A tryptophan carried on a loop was the most distinctive residue of this site on Shufflon protein B, from Enterobacteriaceae. The site also took in strands bearing aromatic and aliphatic side chains, and a helical stretch rich in phenylalanine. The binder was an 81-residue, three-helix miniprotein. All structures here were predicted, and every binding outcome was computed from them rather than measured.

Target sequence: MPRPDLERPPDFERKFNIFPDTGLALGQTCQSGIWTLSGKISSFEMIPGNDACGKYIYSKAYCPAGKQLVSGGYILSKWSGGSGWNSPDLSMPAAAENAWQIYTGGGVTGGTCMRAIAWCAKN

Starting binder sequence: MNYTPEDRQVFALIGYYSTVRIMIATGAATLSFIKEQKKMVEEMIEAAKKKMPKGSDAQYAAIKVLRKLKELLEEAEKELQ

Predicted complex (target, then binder):
């Protein structure tokens, strides 16, 4: 399915309007509220990836066999406020691997560590 | 839609916010984790003010997301104390 954000020129409100109507729940719901984590919580599992410290390091969180990636994100496991803005260059599915991945890139200081987080659930 | 590198940083911050929100909602976030994240978020707000292009949509969005995350962390800290 094509991504809706590729069909229209965005403005500020559309570009970053993920939270007010849907963005708070990108891992849980969409605009309609039809998408829910309404299944049994026992099948829902949070998987952290490896610690990626400093520049040019991947962190990947792989869903275990029998579960599929339903959402993902990252956390900061350590942060250095020293020299830079510390966001990953990449935080997105690695769908062929049934995983969530992040990539620290060039903007992450050596004192900052990040971990991909996958949420996985049974079909 | 026109995505700059700064826009990608904003999307990453939205993912971070969502991750922490779900951790709090599911009980996976300890008080110690919340306090550490709050300190980091406060510093990240200052970094966004100083390092992102002034007045840009991305700077505004980043600060808005980080402030929202700070509020979430403050509320969670209060609940757990």
């Amino acid at each position: 399915m094509p991504r809706p954000d590729l069909e229209r020129p965005p403005d500020f409100e559309r570009k970053f309007n993920i939270f007010p109507d849907t963005g708070l729940a990108l891992g849980q719901t969409c605009q309609s509220g039809i998408w829910t984590l309404s299944g049994k919580i026992s099948s829902f599992e949070m998987i952290p990836g490896n610690d990626a410290c400093g520049k040019y390091i991947y962190s990947k969180a792989y869903c275990p066999a029998g579960k599929q990636l339903v959402s993902g994100g990252y956390i900061l496991s350590k942060w250095s406020g020293g020299s830079g803005w510390n966001s990953p260059d990449l935080s997105m599915p690695a769908a062929a691997e049934n995983a969530w991945q992040i990539y620290t890139g060039g903007g992450v200081t050596g004192g900052t560590c990040m971990r991909a987080i996958a949420w996985c659930a049974k079909n | 839609m026109n995505y700059t590198p700064e826009d990608r940083q904003v999307f990453a911050l939205i993912g971070y916010y969502s991750t922490v929100r779900i951790m709090i909602a599911t009980g996976a976030a300890t008080l110690s984790f919340i306090k550490e994240q709050k300190k980091m978020v406060e510093e990240m707000i200052e970094a966004a003010k100083k390092k992102m292009p002034k007045g840009s949509d991305a700077q505004y969005a980043a600060i808005k997301v980080l402030r929202k995350l700070k509020e979430l962390l403050e509320e969670a800290e209060k609940e757990l104390q």

In the starting model, binder helix 1 ran from the target's K15 and F16, past the Y74 to L76 strand, to W119 and M46. Helix 2 lay against target W79 and W85, and helix 3 reached target F12. Each mutant was built on the best design so far, called the reference, and compared with it.

## Mutant 1: Y17K/I22E

What Y17K/I22E did to predicted binding, relative to the starting design, was reduce it. Binder I22, on helix 1, had rested against target W119, while binder Y17 had no steady partner. The mutant could not be placed reliably. A carboxylate is plausibly a poor substitute for a hydrocarbon beside an indole ring, but either substitution could have been responsible, and neither was kept.

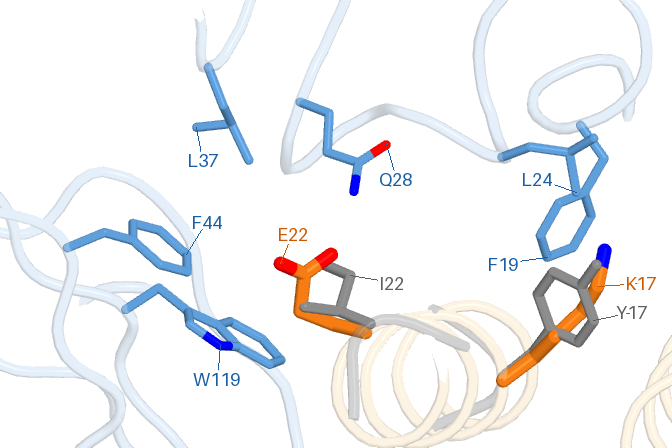
Y17K/I22E is laid onto the earlier pose near target L24, Q28 and W119, with old side chains gray, new ones orange and target residues blue. Each close-up shows one of several predicted models, with close polar atoms joined by dashes; the discussion ignores those that don't recur across predictions.

## Mutant 2: T19A

When T19A was modeled, the complex was destabilized. Binder T19, on helix 1, had hydrogen-bonded to the backbone of target Y74 and fitted against Y74, I75 and I117. Threonine offers both a hydroxyl for a strand's backbone and a methyl for its nonpolar side chains. Alanine lacks the hydroxyl and the reach, which probably explains why no convincing docking emerged. Threonine stayed.

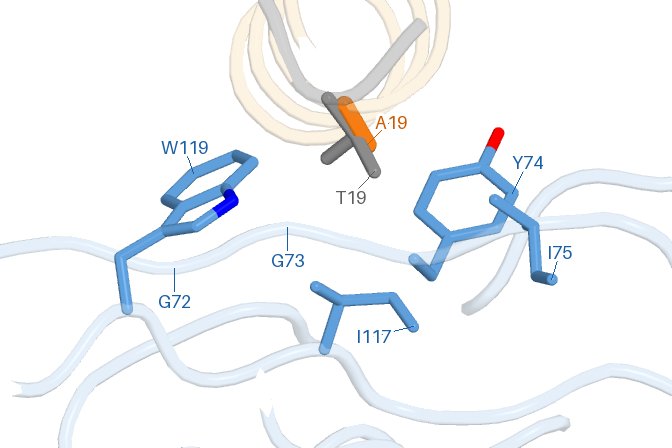
T19A is shown with target Y74, I75 and I117.

## Mutant 3: G15E/A61G

For G15E/A61G, the model expected binding to rise sharply. On helix 1, G15 had only grazed target G73 and Y74; E15 lay against both and hydrogen-bonded to target S91. On helix 3, G61 gave up alanine's contact with target F16 and just brushed F12. The binder shifted, bringing its Y3 to target K15 and its A28 to target M46.

Glutamate probably filled a gap with its methylenes while offering its carboxylate to serine, although its share cannot be separated from that of A61G. The pair became the reference.

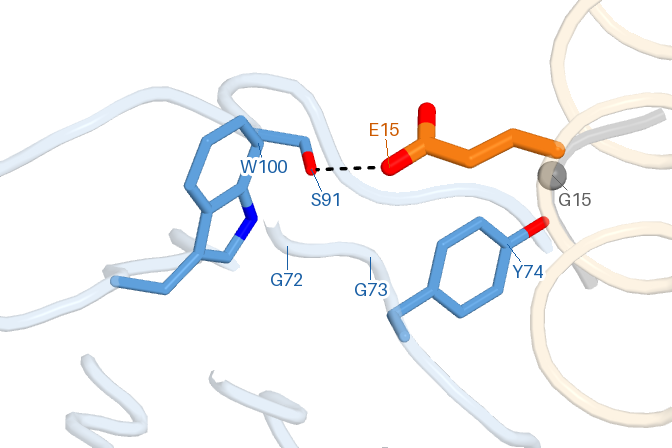
G15E is shown with target G73, Y74 and S91.

## Mutant 4: D7L/Y16F

It seemed that D7L/Y16F left predicted affinity far lower. Both positions lay on helix 1, where D7 had formed a salt bridge with target K15 and Y16 had covered target Y74, I75 and L76. Leucine cannot pair with a charge, and phenylalanine lacks tyrosine's hydroxyl. With no trustworthy pose to inspect, either loss might have mattered, and the pair was discarded.

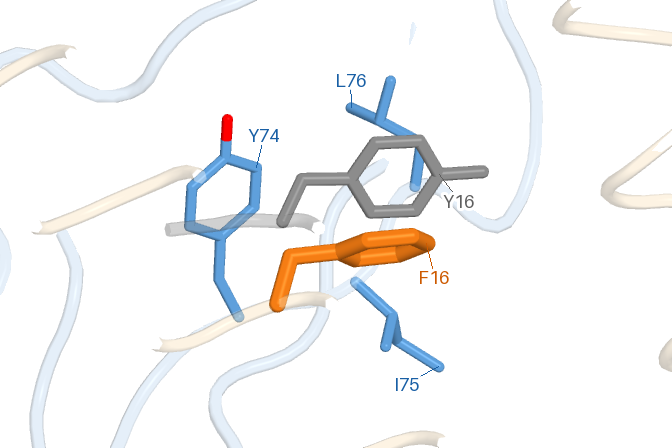
Y16F is laid onto the earlier pose beside target Y74, I75 and L76.

## Mutant 5: Y16Q/Y60F

Honestly, Y16Q/Y60F looked like a large step backward in the prediction. Binder Q16 touched target L76 and hydrogen-bonded to its backbone, but no longer covered Y74 or I75. On helix 3, Y60 had spanned target L6 through P9 as well as F12, whereas F60 retained only F12. The binder moved, losing hydrogen bonds from its Y3, A12 and E15. Reduced packing at either position could have caused this, and the reference stood.

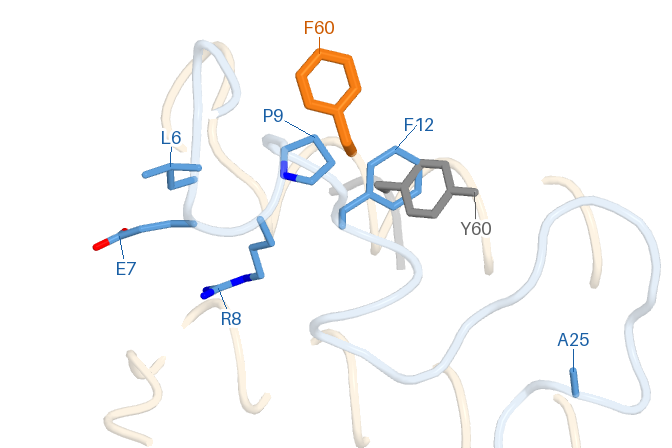
Y60F is shown with target L6, E7, R8, P9 and F12.

## Mutant 6: M23R/Y60F

What M23R/Y60F did to computed binding was reduce it severely, leaving no dependable pose. Binder M23, on helix 1, had nestled against target M46 and W119, a nonpolar patch that may accommodate arginine's charge poorly. Y60F had now appeared in two large losses, which cast suspicion on it, but it was never tested alone. Neither substitution was carried forward.

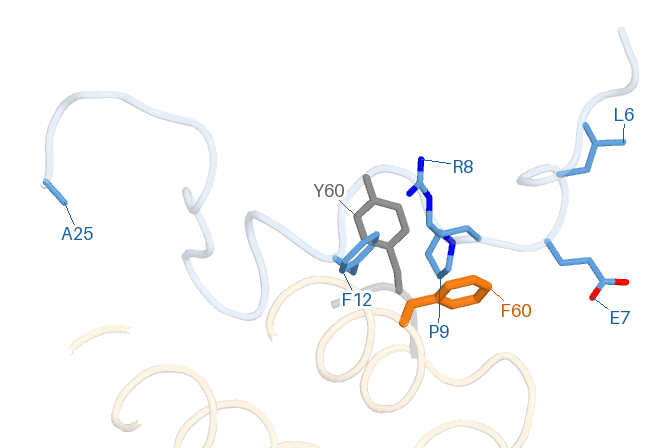
Y60F appears beside target L6 through P9, F12 and A25.

## Mutant 7: F11L/V65I

When F11L/V65I was modeled, the complex was essentially unaffected. On helix 1, L11 met target F16 as phenylalanine had, suggesting that this contact did not require a ring. On helix 3, V65 had only skimmed target L24, and I65 found no lasting partner. The reference was retained.

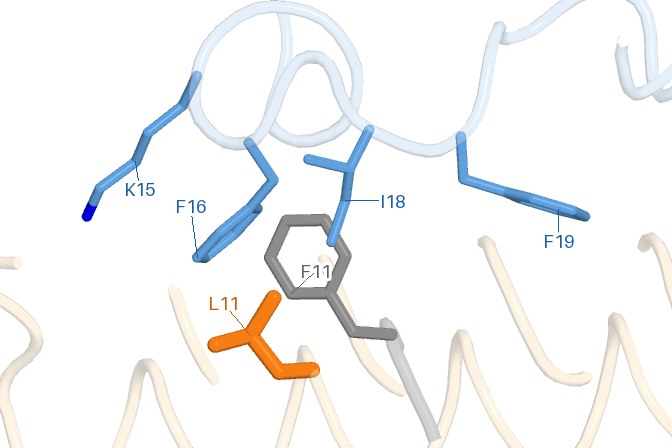
F11L is shown with target K15, F16, I18 and F19.

## Mutant 8: Q9E

For Q9E, the model expected binding to rise substantially. In the reference, Q9 on helix 1 made only glancing contact with target N86. E9 leaned against the loop tryptophan, target W85, and hydrogen-bonded to S87. Glutamate is about the size of glutamine but is a stronger hydrogen-bond acceptor, which likely suited the serine hydroxyl. This single substitution earned the credit and joined the reference.

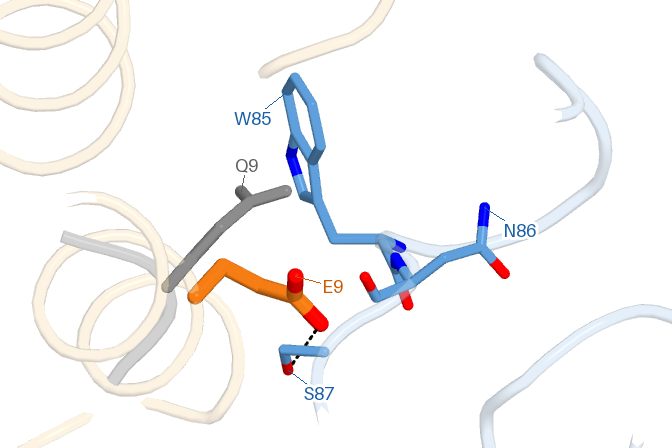
Q9E is shown with target W85, N86 and S87.

## Mutant 9: Y17R

It seemed that Y17R left predicted affinity lower. Although unpartnered at the start, Y17 on helix 1 now lay against target L24, and arginine held no steady contact in its place. A broad ring presumably suited leucine better than a flexible, charged chain. The earlier mutant containing Y17K had also lost ground, before that contact existed, so positive charge itself may have been unwelcome. Tyrosine stayed.

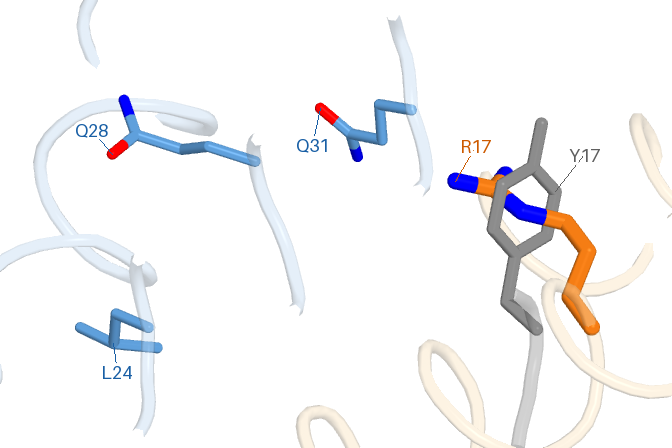
Y17R is shown with target L24, Q28 and Q31.

## Mutant 10: A28N/E42K

A28N/E42K looked like an improvement in the model. Binder N28, in the loop after helix 1, touched target M46 just as alanine had, and position 42 on helix 2 had no steady target contact before or after. Elsewhere, binder T19 lost touch with target G73, and binder K51 lost a hydrogen bond to the backbone of target G81. The contacts did not explain the gain, but both substitutions entered the reference.

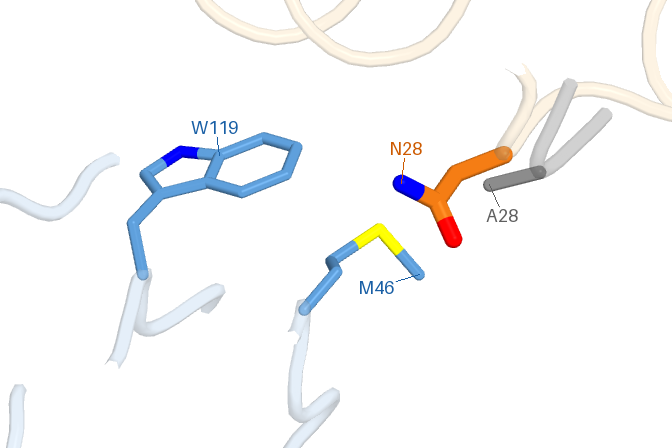
A28N is shown with target M46 and W119.

## Mutant 11: Y3W

What Y3W did to predicted binding was essentially nothing. In the binder's N-terminal loop, tyrosine had lain against target K15, whereas tryptophan settled on I18. Exchanging one packing partner for another apparently came out even, despite added contacts elsewhere, and the reference kept Y3.

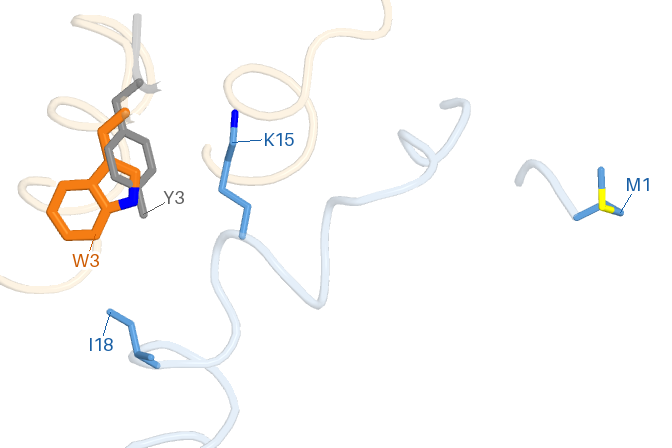
Y3W is shown with target M1, K15 and I18.

## Mutant 12: R21N/N28I

When R21N/N28I was modeled, the complex was destabilized. Binder R21, on helix 1, had lain along target Q28, which the shorter asparagine scarcely reached. In the binder loop, I28 kept target M46 and added W119. Lost reach at position 21 was the more obvious explanation, though a cost from isoleucine could not be excluded. Both were dropped.

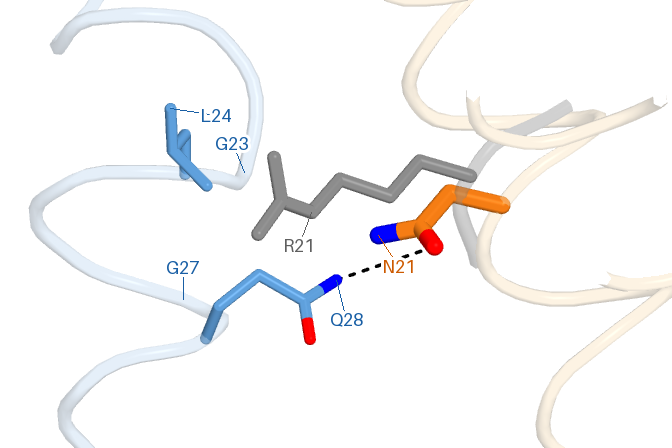
R21N is shown with target L24, G27 and Q28.

## Mutant 13: F11Y/N28Y

For F11Y/N28Y, the model expected binding to hold. Binder Y11 stayed against target F16 and I18 and added a hydrogen bond to the backbone of K15. Binder Y28 spread over target E45, M46 and W119 and bonded to the M46 backbone. These extra contacts brought no net benefit, perhaps because new hydrogen bonds must repay those lost to water. The reference was unchanged.

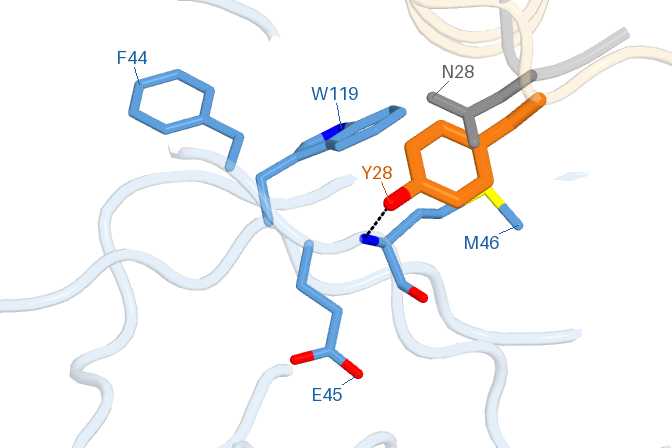
N28Y is shown with target E45, M46 and W119.

## Mutant 14: R21K/Q37S

It seemed that R21K/Q37S left computed affinity lower. Binder K21 preserved the positive charge but hardly met target Q28, echoing asparagine at that position. On helix 2, Q37 had hydrogen-bonded to the backbone of target L76, and serine was apparently too short to do so. Each substitution weakened a contact, so the blame could not be divided, and neither was kept.

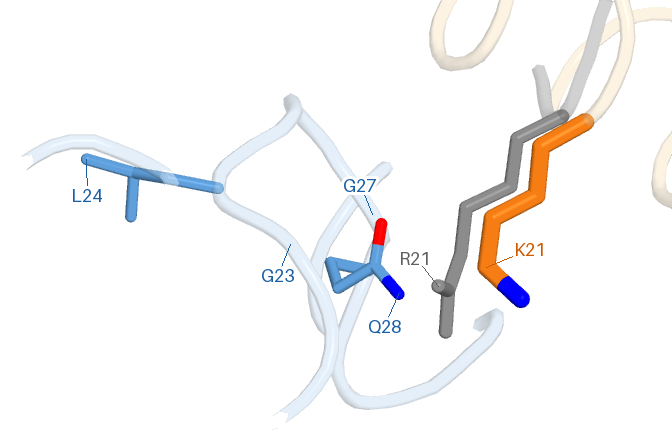
R21K is shown with target L24, G27 and Q28.

## Mutant 15: R8P/I22V

Frankly, R8P/I22V looked like a major step backward in the prediction. Binder R8 had only brushed target D89, and P8 had no steady partner, while binder V22 still reached target W119 and added M46. The pose shifted, separating binder M23 from target W119 and breaking the salt bridge between binder D57 and target K15. Proline lacks a backbone amide hydrogen and may have distorted helix 1, although valine could also have contributed. The reference stood.

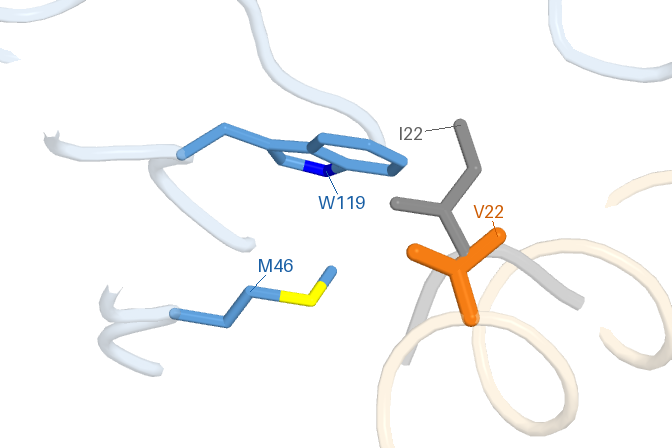
I22V is shown with target M46 and W119.

## Mutant 16: A12Y

A12Y did essentially nothing to modeled binding. Position 12 on helix 1 hydrogen-bonded to target Y74 through its own backbone, so that bond survived the change of side chain. The new ring found room against target Y74, S87 and P88, but the added packing gave no evident advantage, and alanine remained.

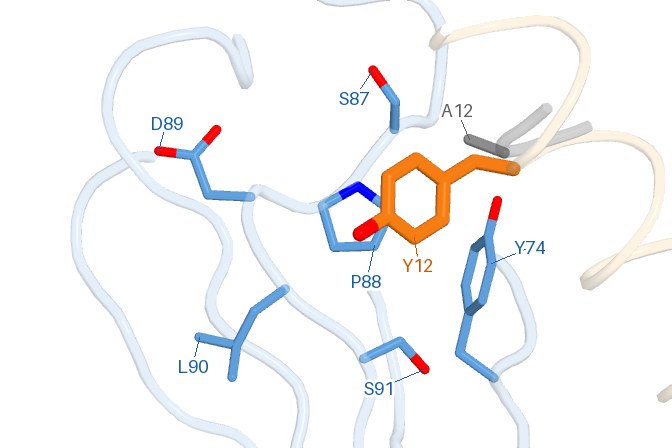
A12Y is shown with target Y74, S87 and P88.

## Mutant 17: I14E/E43M

When I14E/E43M was modeled, the complex was destabilized. On helix 1, I14 had lightly touched target F19, whereas E14 pressed against I18. On helix 2, M43 rested on target W79 as glutamate had. Binder M23 also lost target W119. Placing a charge against a hydrophobic helix was a plausible cost, though the substitutions were not separated, and both were rejected.

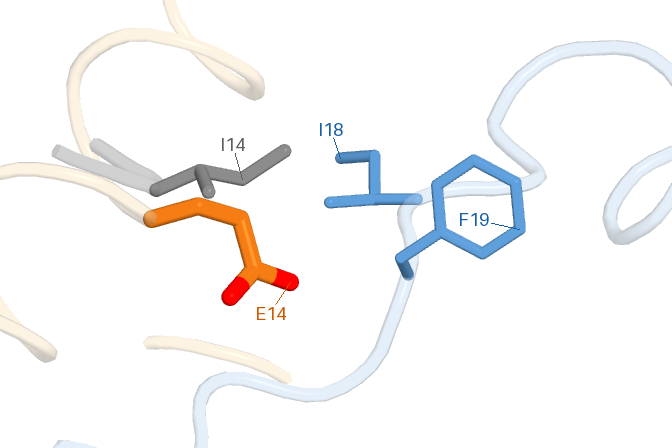
I14E is shown with target I18 and F19.

## The resulting design

The best design was mutant 10, which carried Q9E/G15E/A28N/E42K/A61G. It was predicted to bind far better than the start, with a confidently modeled interface.

Final binder sequence: MNYTPEDREVFALIEYYSTVRIMIATGNATLSFIKEQKKMVKEMIEAAKKKMPKGSDAQYGAIKVLRKLKELLEEAEKELQ

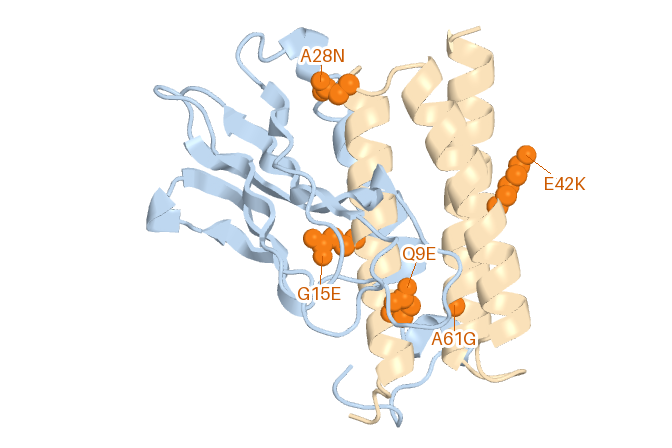
The whole final complex shows the target in pale blue and the binder in pale orange, with side chains that differ from the start as orange spheres.

The predictions favored a binder whose first helix paired polar groups with specific target partners: glutamate at 9 for S87, threonine at 19 for the Y74 backbone, and glutamate at 15, introduced alongside G61, for S91. They also favored tyrosine at 17 against target L24. Paired substitutions gave less direct support for keeping binder Y16 and Y60 as broad aromatic contacts, I22 and M23 as nonpolar partners for target W119, D7 as an acid beside target K15, and the long side chains of R21 and Q37 to reach target Q28 and L76.

Binder positions 3, 11 and 12 tolerated the other aromatic or nonpolar side chains tried, with no predicted gain. The models argued against shortening side chains that reached the target's backbone, putting proline within helix 1, and introducing charge at binder positions 14, 17, 22 or 23, where the target offered mostly nonpolar surface.